Q: The target is a bacterial 4-oxalmesaconate hydratase: MTKRAFAIAAHPDDIEFCMAGTLLLLGKAGYELHYMNIANGCCGSLVHGPEETARIRREEGRRSAELMNAHFHESIANDLEVFYDKPLLTKVAAVMRRVAPDILLVHSPQDYMEDHTNACRLAVSAAFAMGIVNYTTDPDTKAVQKPVTIYHAQPHGNHDPSGAFVKPEIAVDISSVMETKAEALALHESQRKWLDETQGMDSYINTMKQFGAEVAGKFKGPEFAEGWRKHLHAGFCSPDADPLSQALTGYCYS

The starting design is a 63-residue minibinder: SKEEADELRRLFEAEGGDGELIVKLSRFLSGFPTFYVLYNWDKMTREKREKLVEYVARNVAKR

The predicted pose of the binder on its target:
């Protein structure tokens, strides 16, 4: 009955940069929201060691998920260790079965670093395995035979690793929720403070807005947008499935 | 270490040192801040570049 949306990315702040506007709009459309960073962000500090960095960034992500009214899921890997391997895949698949999403929001298949690419592969593979009874997860979690529609976010900075702009298939107008998206991103204080101190007040937030404005500019309607490309339906959903566009009627541009 | 911090400062002042400096800065930064430095270095003012270098140098000297 209740539809579920799951945003799953590599590191703390990835969801906020690339997905949070769409996630917020899905919440307004009645979706139960789920939020997971596969890695804990432990390498992301000059000031703290890896354990304390992970603790700080976990709390930043938890508070962001709370602000978005999303269920927070624990990280299960360290930074630079988001490997496409059996141990991590079986753990991601367990989470995927527990969430059983109708809409899955994931990274671009290609992004500026391999943790992002592998997080995308893990999430897609976990969704494929969600209903496969003979695939054993860690912890052992019952298979869920349910359609899922997968959407790939823009790569960070809207360009692929070769430097080419990635044109989305769907732009979601996030202008009405940009202020809340910015508040969620701002809760990543360990990342925000040093950037603002060195590059000027609100540099962290303004960079996120700049990327949203670039996407919107390709569609000549919204002030800010998040871009999406729908994953091929085979193995996941019916050919015509597009629950994102259905839930967000009036926000989507093609 | 202080040695690493001094090297970052030296590279910032050196003619033609930006390439090596960016690489060394990236070793101490991760996540989106690293992306920001690499993507926008050429567009930063000298003041902003100096603030970034000094922030990293001070924190690296403590480790």
């Amino acid at each position: 009955m209740t539809k579920r949306a799951f945003a799953i990315a590599a590191h703390p702040d990835d969801i906020e940069f690339c997905m949070a506007g769409t996630l917020l709009l899905l919440g307004k459309a009645g979706y139960e929201l789920h939020y997971m960073n596969i890695a804990n962000g432990c390498c992301g500090s000059l000031v703290h060691g890896p354990e304390e960095t992970a603790r700080i960034r976990r709390e930043e992500g938890r508070r962001s998920a709370e602000l978005m009214n999303a269920h927070f899921h624990e990280s299960i890997a360290n930074d630079l260790e988001v490997f496409y391997d059996k141990p991590l895949l079986t753990k991601v698949a367990a989470v995927m079965r527990r969430v059983a999403p109708d809409i899955l929001l994931v990274h671009s298949p290609q992004d500026y670093m391999e943790d992002h690419t592998n997080a995308c592969r893990l999430a897609v593979s976990a969704a494929f395995a969600m209903g496969i009874v003979n695939y054993t997860t860690d912890p052992d979690t019952k298979a869920v035979q349910k359609p899922v529609t997968i959407y790939h976010a823009q790569p960070h900075g809207n360009h692929d690793p070769s430097g080419a702009f990635v044109k989305p298939e769907i732009a979601v107008d996030i202008s009405s929720v940009m202020e809340t998206k910015a508040e969620a991103l701002a809760l990543h204080e360990s990342q925000r403070k040093w950037l603002d101190e060195t590059q000027g007040m609100d540099s962290y937030i303004n960079t996120m807005k700049q990327f949203g404005a670039e996407v919107a500019g390709k569609f000549k309607g919204p002030e800010f947008a998040e871009g999406w490309r729908k994953h091929l339906h085979a193995g996941f959903c019916s050919p015509d499935a597009d629950p994102l566009s259905q839930a967000l009627t009036g926000y989507c541009y093609s | 270490s202080k040695e690493e911090a001094d090297e970052l400062r030296r590279l910032f002042e050196a003619e033609g040192g930006d390439g090596e400096l960016i690489v060394k800065l990236s070793r101490f930064l991760s996540g989106f801040p690293t992306f920001y430095v690499l993507y926008n270095w050429d567009k930063m003012t000298r003041e902003k570049r100096e603030k970034l270098v000094e922030y990293v140098a001070r924190n690296v000297a403590k480790r």

Where do they meet?

A: Binder helices 2 and 4 gather around target Leu46 and Trp194, with helix 4 also reaching Thr198 and Gln199. Helix 3 faces a largely aromatic target patch comprising Phe17, Tyr112, His156 and Phe211. All structures and binding effects here are computed predictions, not experimental findings.

Q: In the first trial, does K51R reduce the binder's affinity?

A: No, predicted affinity seems steady. Lysine and arginine are both long and positive, and either rests against target Thr198 from helix 4. The start remains the working design.

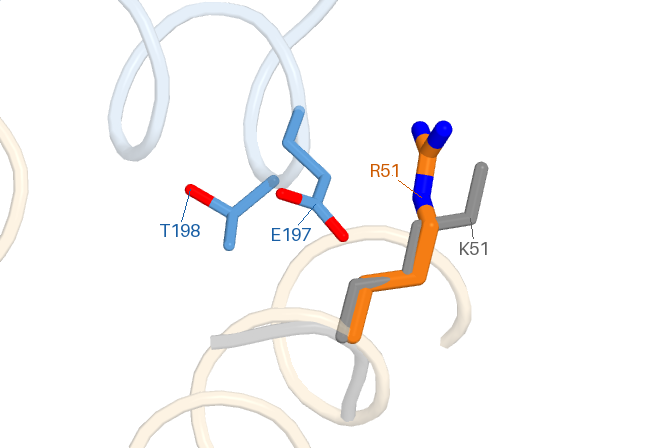
K51R beside target Glu197 and Thr198, with the old side chain gray, the new one orange and target residues blue. Dashes in these pictures mark polar contacts in a single prediction; the text follows the consensus of the predictions, so the two can differ.

Q: Do F35Q, K48F and R63Y together make a stronger binder or a weaker one?

A: A weaker one is predicted, so they are dropped. Binder Phe35 normally meets the aromatic patch, while Lys48 and Arg63 hydrogen-bond to target Gln199 and Leu46. Losing those contacts may hurt, but the variant cannot be placed reliably.

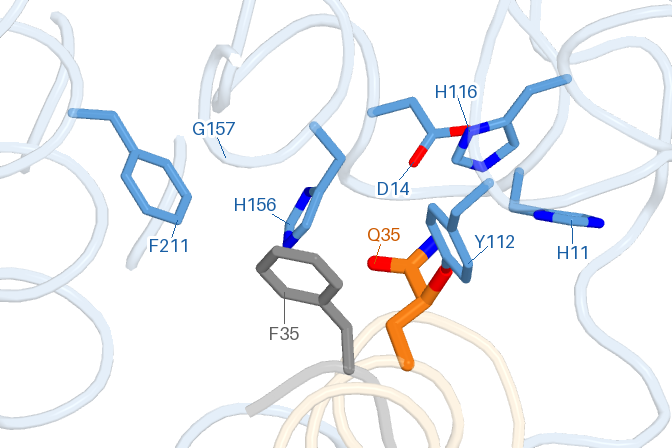
F35Q near target Tyr112, His156 and Phe211.

Q: Will P33G with M44E let the binder engage more strongly?

A: No, about as strongly in the model, so neither stays. In helix 3, glycine gives up most of proline's contact with target Trp194, while binder Ser30 gains contacts with target Gly44 and Gln191, perhaps compensating. Loop position 44 only grazes target Gln199 either way.

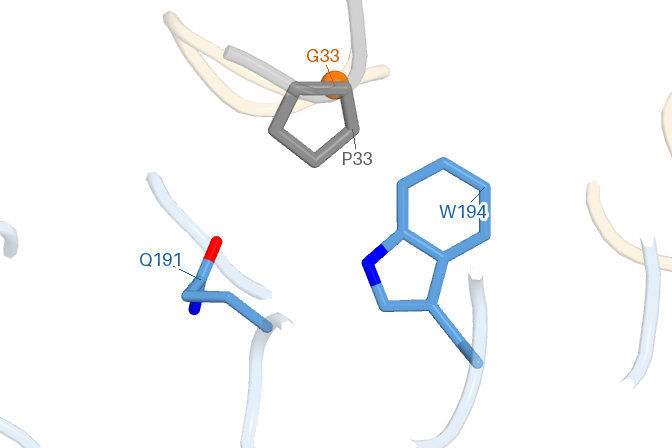
P33G beside target Gln191 and Trp194.

Q: Does Y36L make the binder stickier?

A: No, it is predicted to be about equally sticky and is set aside. This helix 3 position trades target Leu195 and Gln199 for Thr207 and Phe211, while binder Pro33 and Val37 take over its former partners.

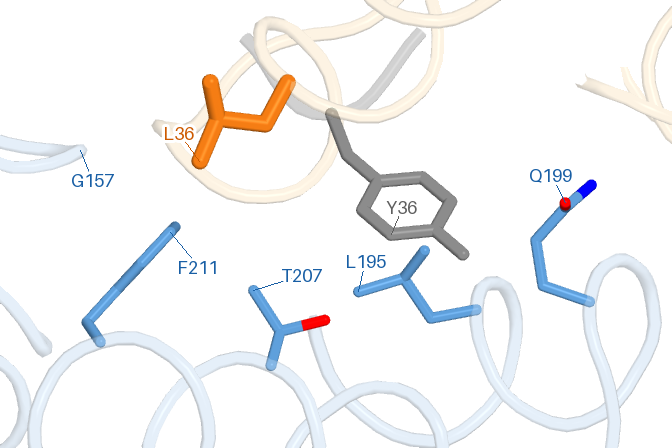
Y36L among target Leu195, Gln199, Thr207 and Phe211.

Q: Would F35I, Y36K and K48D together hurt the grip?

A: Yes, they are expected to weaken binding and are discarded. They remove two interface rings from helix 3 and reverse a charge beside target Gln199. With no dependable model of this complex, the cause stays uncertain.

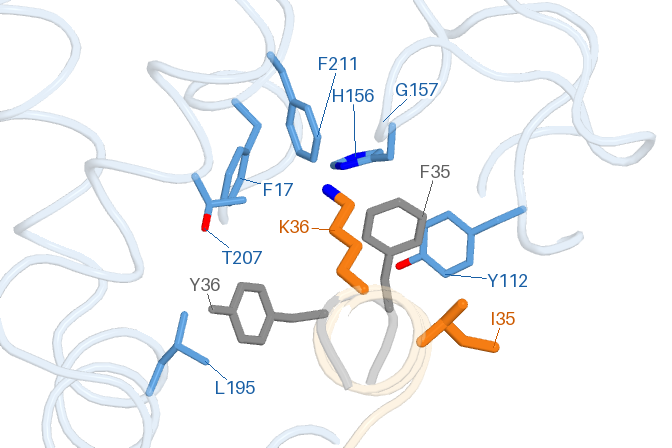
Y36K and F35I laid onto the earlier design's pose, near target Tyr112, Leu195 and Phe211.

Q: Does L29A reduce affinity?

A: No, predicted affinity increases, and Ala29 enters the working design. This helix 2 residue keeps target Leu46 and Trp194 and adds Gly44 and Ser45, while binder Ser30 gains a backbone-to-backbone hydrogen bond with target Cys43. In this setting, a smaller side chain may let the backbones settle closer.

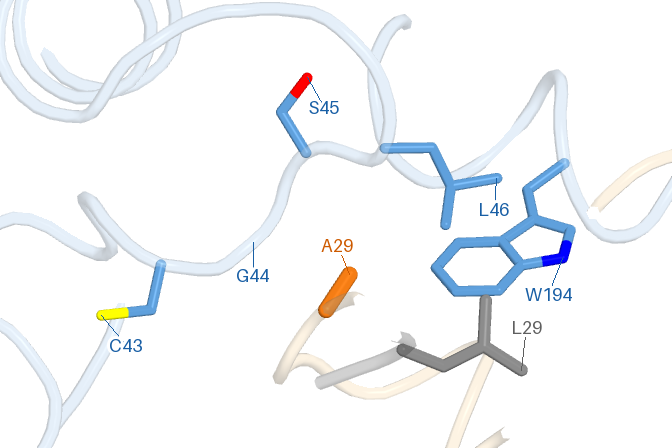
L29A against target Gly44, Ser45, Leu46 and Trp194.

Q: On that background, is the K51R variant stronger or weaker?

A: Neither; it is predicted to bind equivalently. Arginine now adds a hydrogen bond to the backbone of target Thr198, without evident benefit, so Lys51 stays.

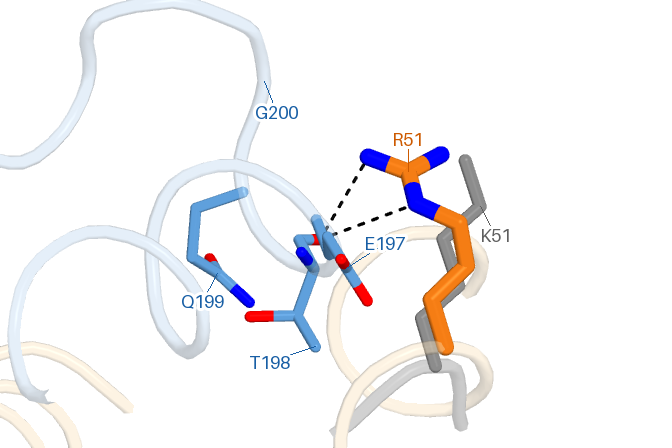
K51R near target Thr198 and Gln199.

Q: Will F35L, M44A and Y55F let it engage more strongly?

A: No, far less strongly by prediction, and none is kept. Binder Phe35 loses the ring that meets target Tyr112 and His156, Met44 is shortened beside target Gln199, and Tyr55, lying against target Trp194 and Thr198, loses its hydroxyl. The variant's placement is uncertain, and no single mutation can be blamed.

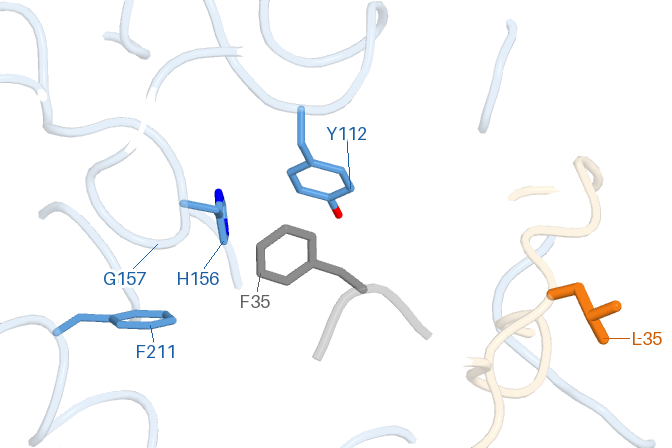
F35L laid onto the earlier design's pose, near target Tyr112, His156 and Phe211.

Q: Does S30F with L38I make it stickier?

A: Yes, stickier in the model, and both carry forward. In the binder's loop, Ser30 hydrogen-bonds to target Cys43, Gly44 and Asp79. Phenylalanine keeps the backbone bond to Cys43 and lies against target His11, Cys43, Asp79 and Met113, so added buried surface may outweigh the lost bonds. Position 38 has no consistent target contact before or after, though it could contribute indirectly.

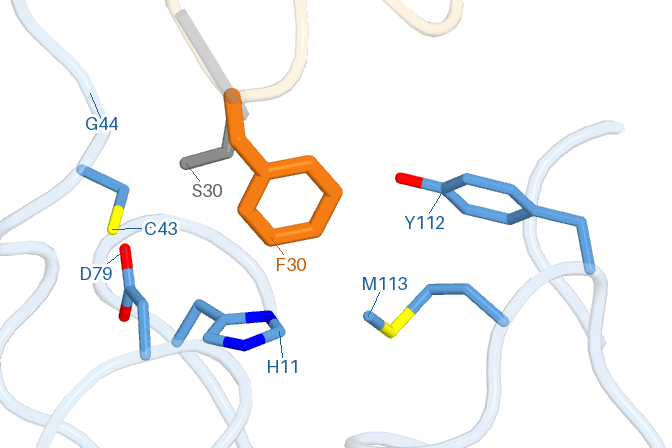
S30F among target His11, Cys43, Asp79 and Met113.

Q: Do A29L, P33G and F35M reduce how well it holds on?

A: No, the predicted hold becomes firmer, and all three join the working design. Leu29 retains only target Trp194, Gly33 hardly reaches that residue, and Met35 keeps target Tyr112 and His156 but loses Phe211. Nearby contacts come and go, with binder Phe30 exchanging target His11 for Leu80, for example. These shifts do not clearly explain the gain.

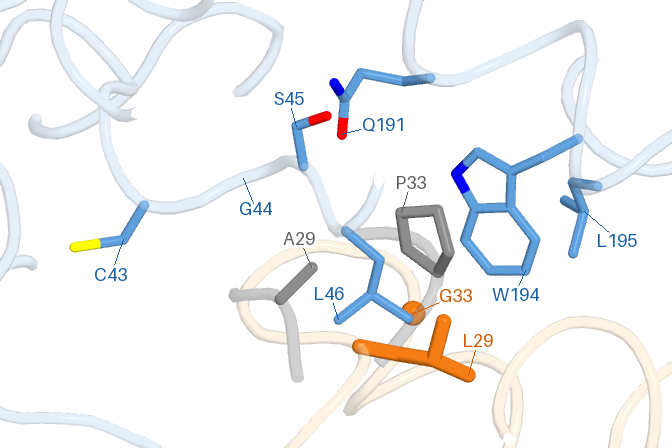
A29L and P33G near target Leu46, Gln191 and Trp194.

Q: Would N40M hurt the grip?

A: Yes, it is expected to weaken binding, so Asn40 stays. Methionine reaches from helix 3 to target Thr207, where asparagine has no lasting contact. That added contact leaves the loss unexplained.

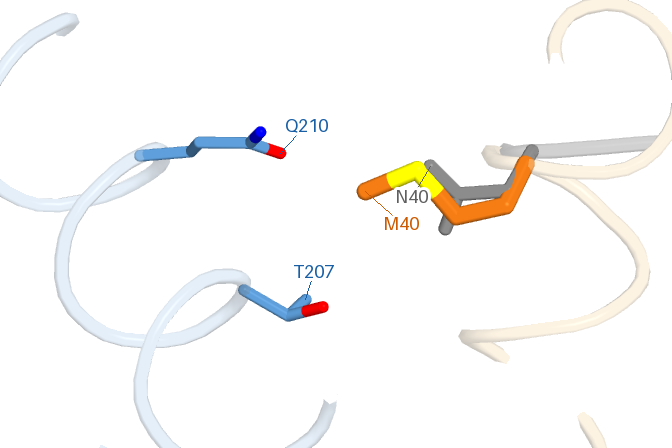
N40M beside target Thr207 and Gln210.

Q: Does F28L with F32A reduce affinity?

A: No, computed affinity rises, and both are retained. Leu28 largely lets go of target Leu46. Ala32 gives up target Phe17, Leu195 and Thr207, keeps Tyr204 and gains Gln191. Further along helix 3, Asn40 and Lys43 form hydrogen bonds to target Thr207 and Gln210, suggesting that less bulk lets the helix reseat.

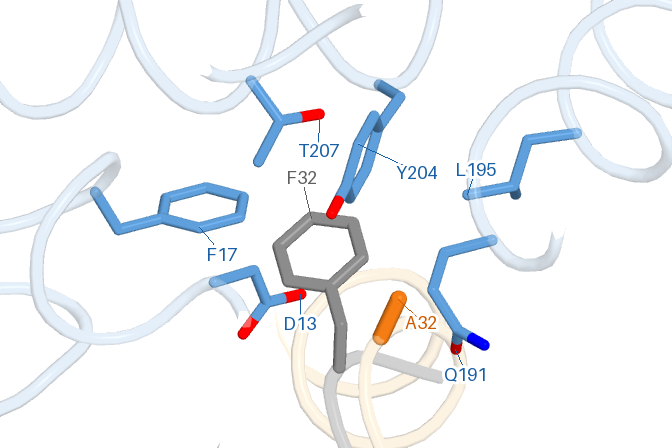
F32A among target Phe17, Gln191, Tyr204 and Thr207.

Q: Is the variant with F30Y and K51R stronger or weaker than the working design?

A: Weaker, by prediction, so both are dropped. Tyr30 adds hydrogen bonds to target His11 and Asp79, but binder Asn40 loses its bond to target Thr207. Position 51 still rests on target Thr198. Since K51R alone is neutral in earlier trials, the hydroxyl is the likelier cause, perhaps costing more to bury than its bonds repay.

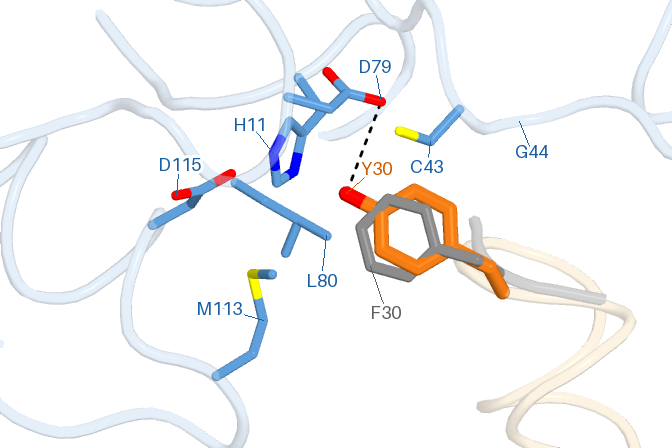
F30Y among target His11, Asp79, Leu80 and Met113.

Q: Will T34A let the binder engage more strongly?

A: Yes, more strongly in the model, and it is kept. Position 34 loses its contact with target Tyr112, which binder Ile38 takes up. Binder Met35 moves from target Tyr112 and His156 to Phe17 and Phe211. Trimming threonine may let helix 3 fit its hydrophobic side chains better against these rings.

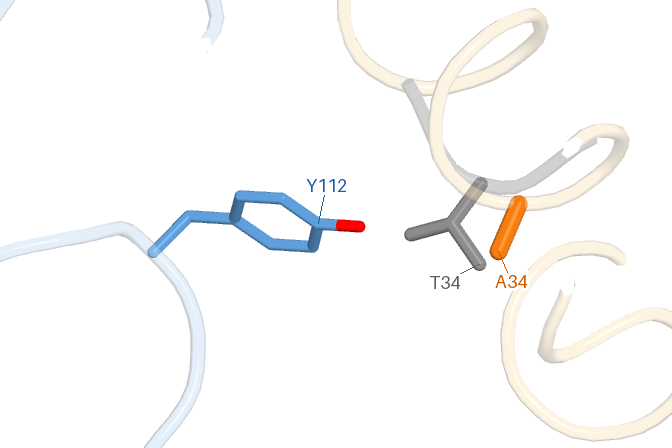
T34A beside target Tyr112.

Q: Do N40Q, L52Y and V60L make it stickier?

A: No, it is predicted to be far less sticky, and none stays. Gln40 keeps the bond to target Thr207 and adds one to Gln210. In helix 4, Tyr52 keeps target Trp194 but loses Gln199, and Leu60 loses target Leu46. Larger side chains may fit this face poorly, though the trial cannot separate their effects.

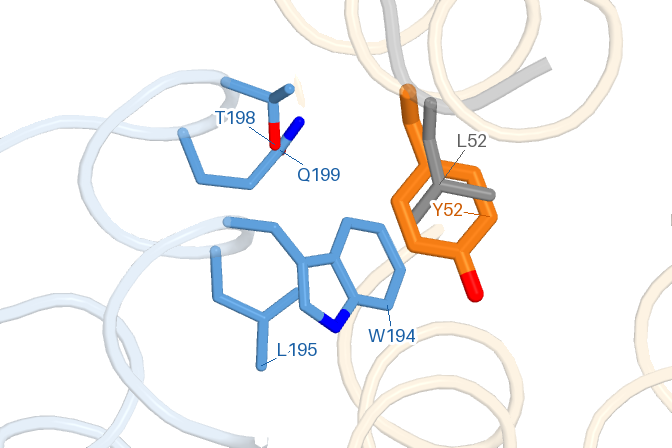
L52Y near target Trp194 and Gln199.

Q: Would Y39K hurt the grip?

A: Yes, predicted binding weakens greatly, so Tyr39 stays. From helix 3, this tyrosine nestles against target Tyr112, His156, Gly157 and Phe211 and hydrogen-bonds to the His156 backbone. Lysine instead forms a salt bridge with target Glu214, and binder Ala32 loses target Gln191 and Tyr204. A charge pair apparently cannot replace the well-seated ring.

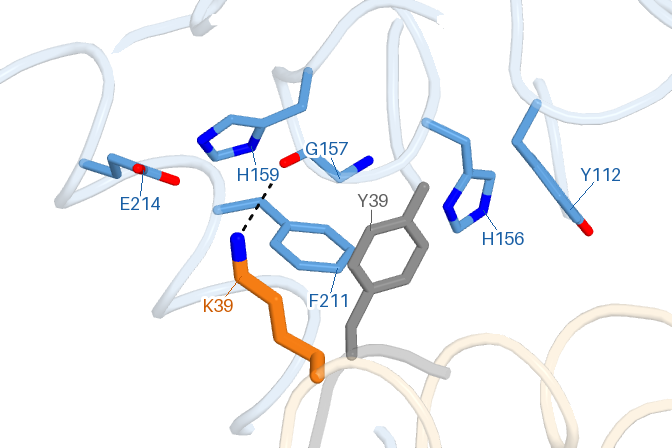
Y39K among target Tyr112, His156, Phe211 and Glu214.

Q: Which design comes out best overall?

A: The working design carrying F28L, S30F, F32A, P33G, T34A, F35M and L38I, with Leu29 restored. It is predicted to bind far better than the start, with a confidently modelled interface.

Its sequence is: SKEEADELRRLFEAEGGDGELIVKLSRLLFGAGAMYVIYNWDKMTREKREKLVEYVARNVAKR

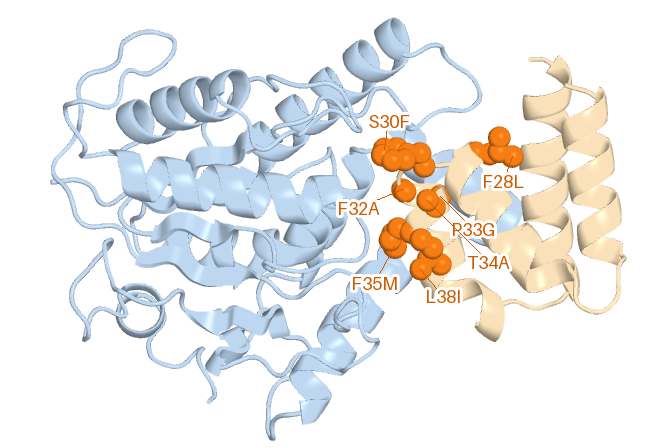
The final complex, with the target pale blue, the binder pale orange and side chains that differ from the start as orange spheres.

Q: What does this target want from a binder?

A: The predictions favor Tyr39 in the aromatic patch and Phe30 against target Cys43, Asp79, Leu80 and Met113. They favor small residues at binder positions 32 to 34, though only Ala34 shows a benefit alone, with hydrophobic Met35 and Ile38 meeting the target's rings.

Binder Leu29, Leu52, Tyr55, Val56 and Val60 provide largely nonpolar cover for target Leu46 and Trp194. Polar Asn40, Lys43, Lys48 and Arg63 hydrogen-bond to target Thr207, Gln210, Gln199 and Leu46, respectively.

The predictions disfavor lysine at binder position 39, methionine at 40 and probably tyrosine at 30. Enlarging positions 52 and 60 is suspect, though tried only in combination. An extra hydrogen bond or salt bridge does not by itself ensure better predicted binding.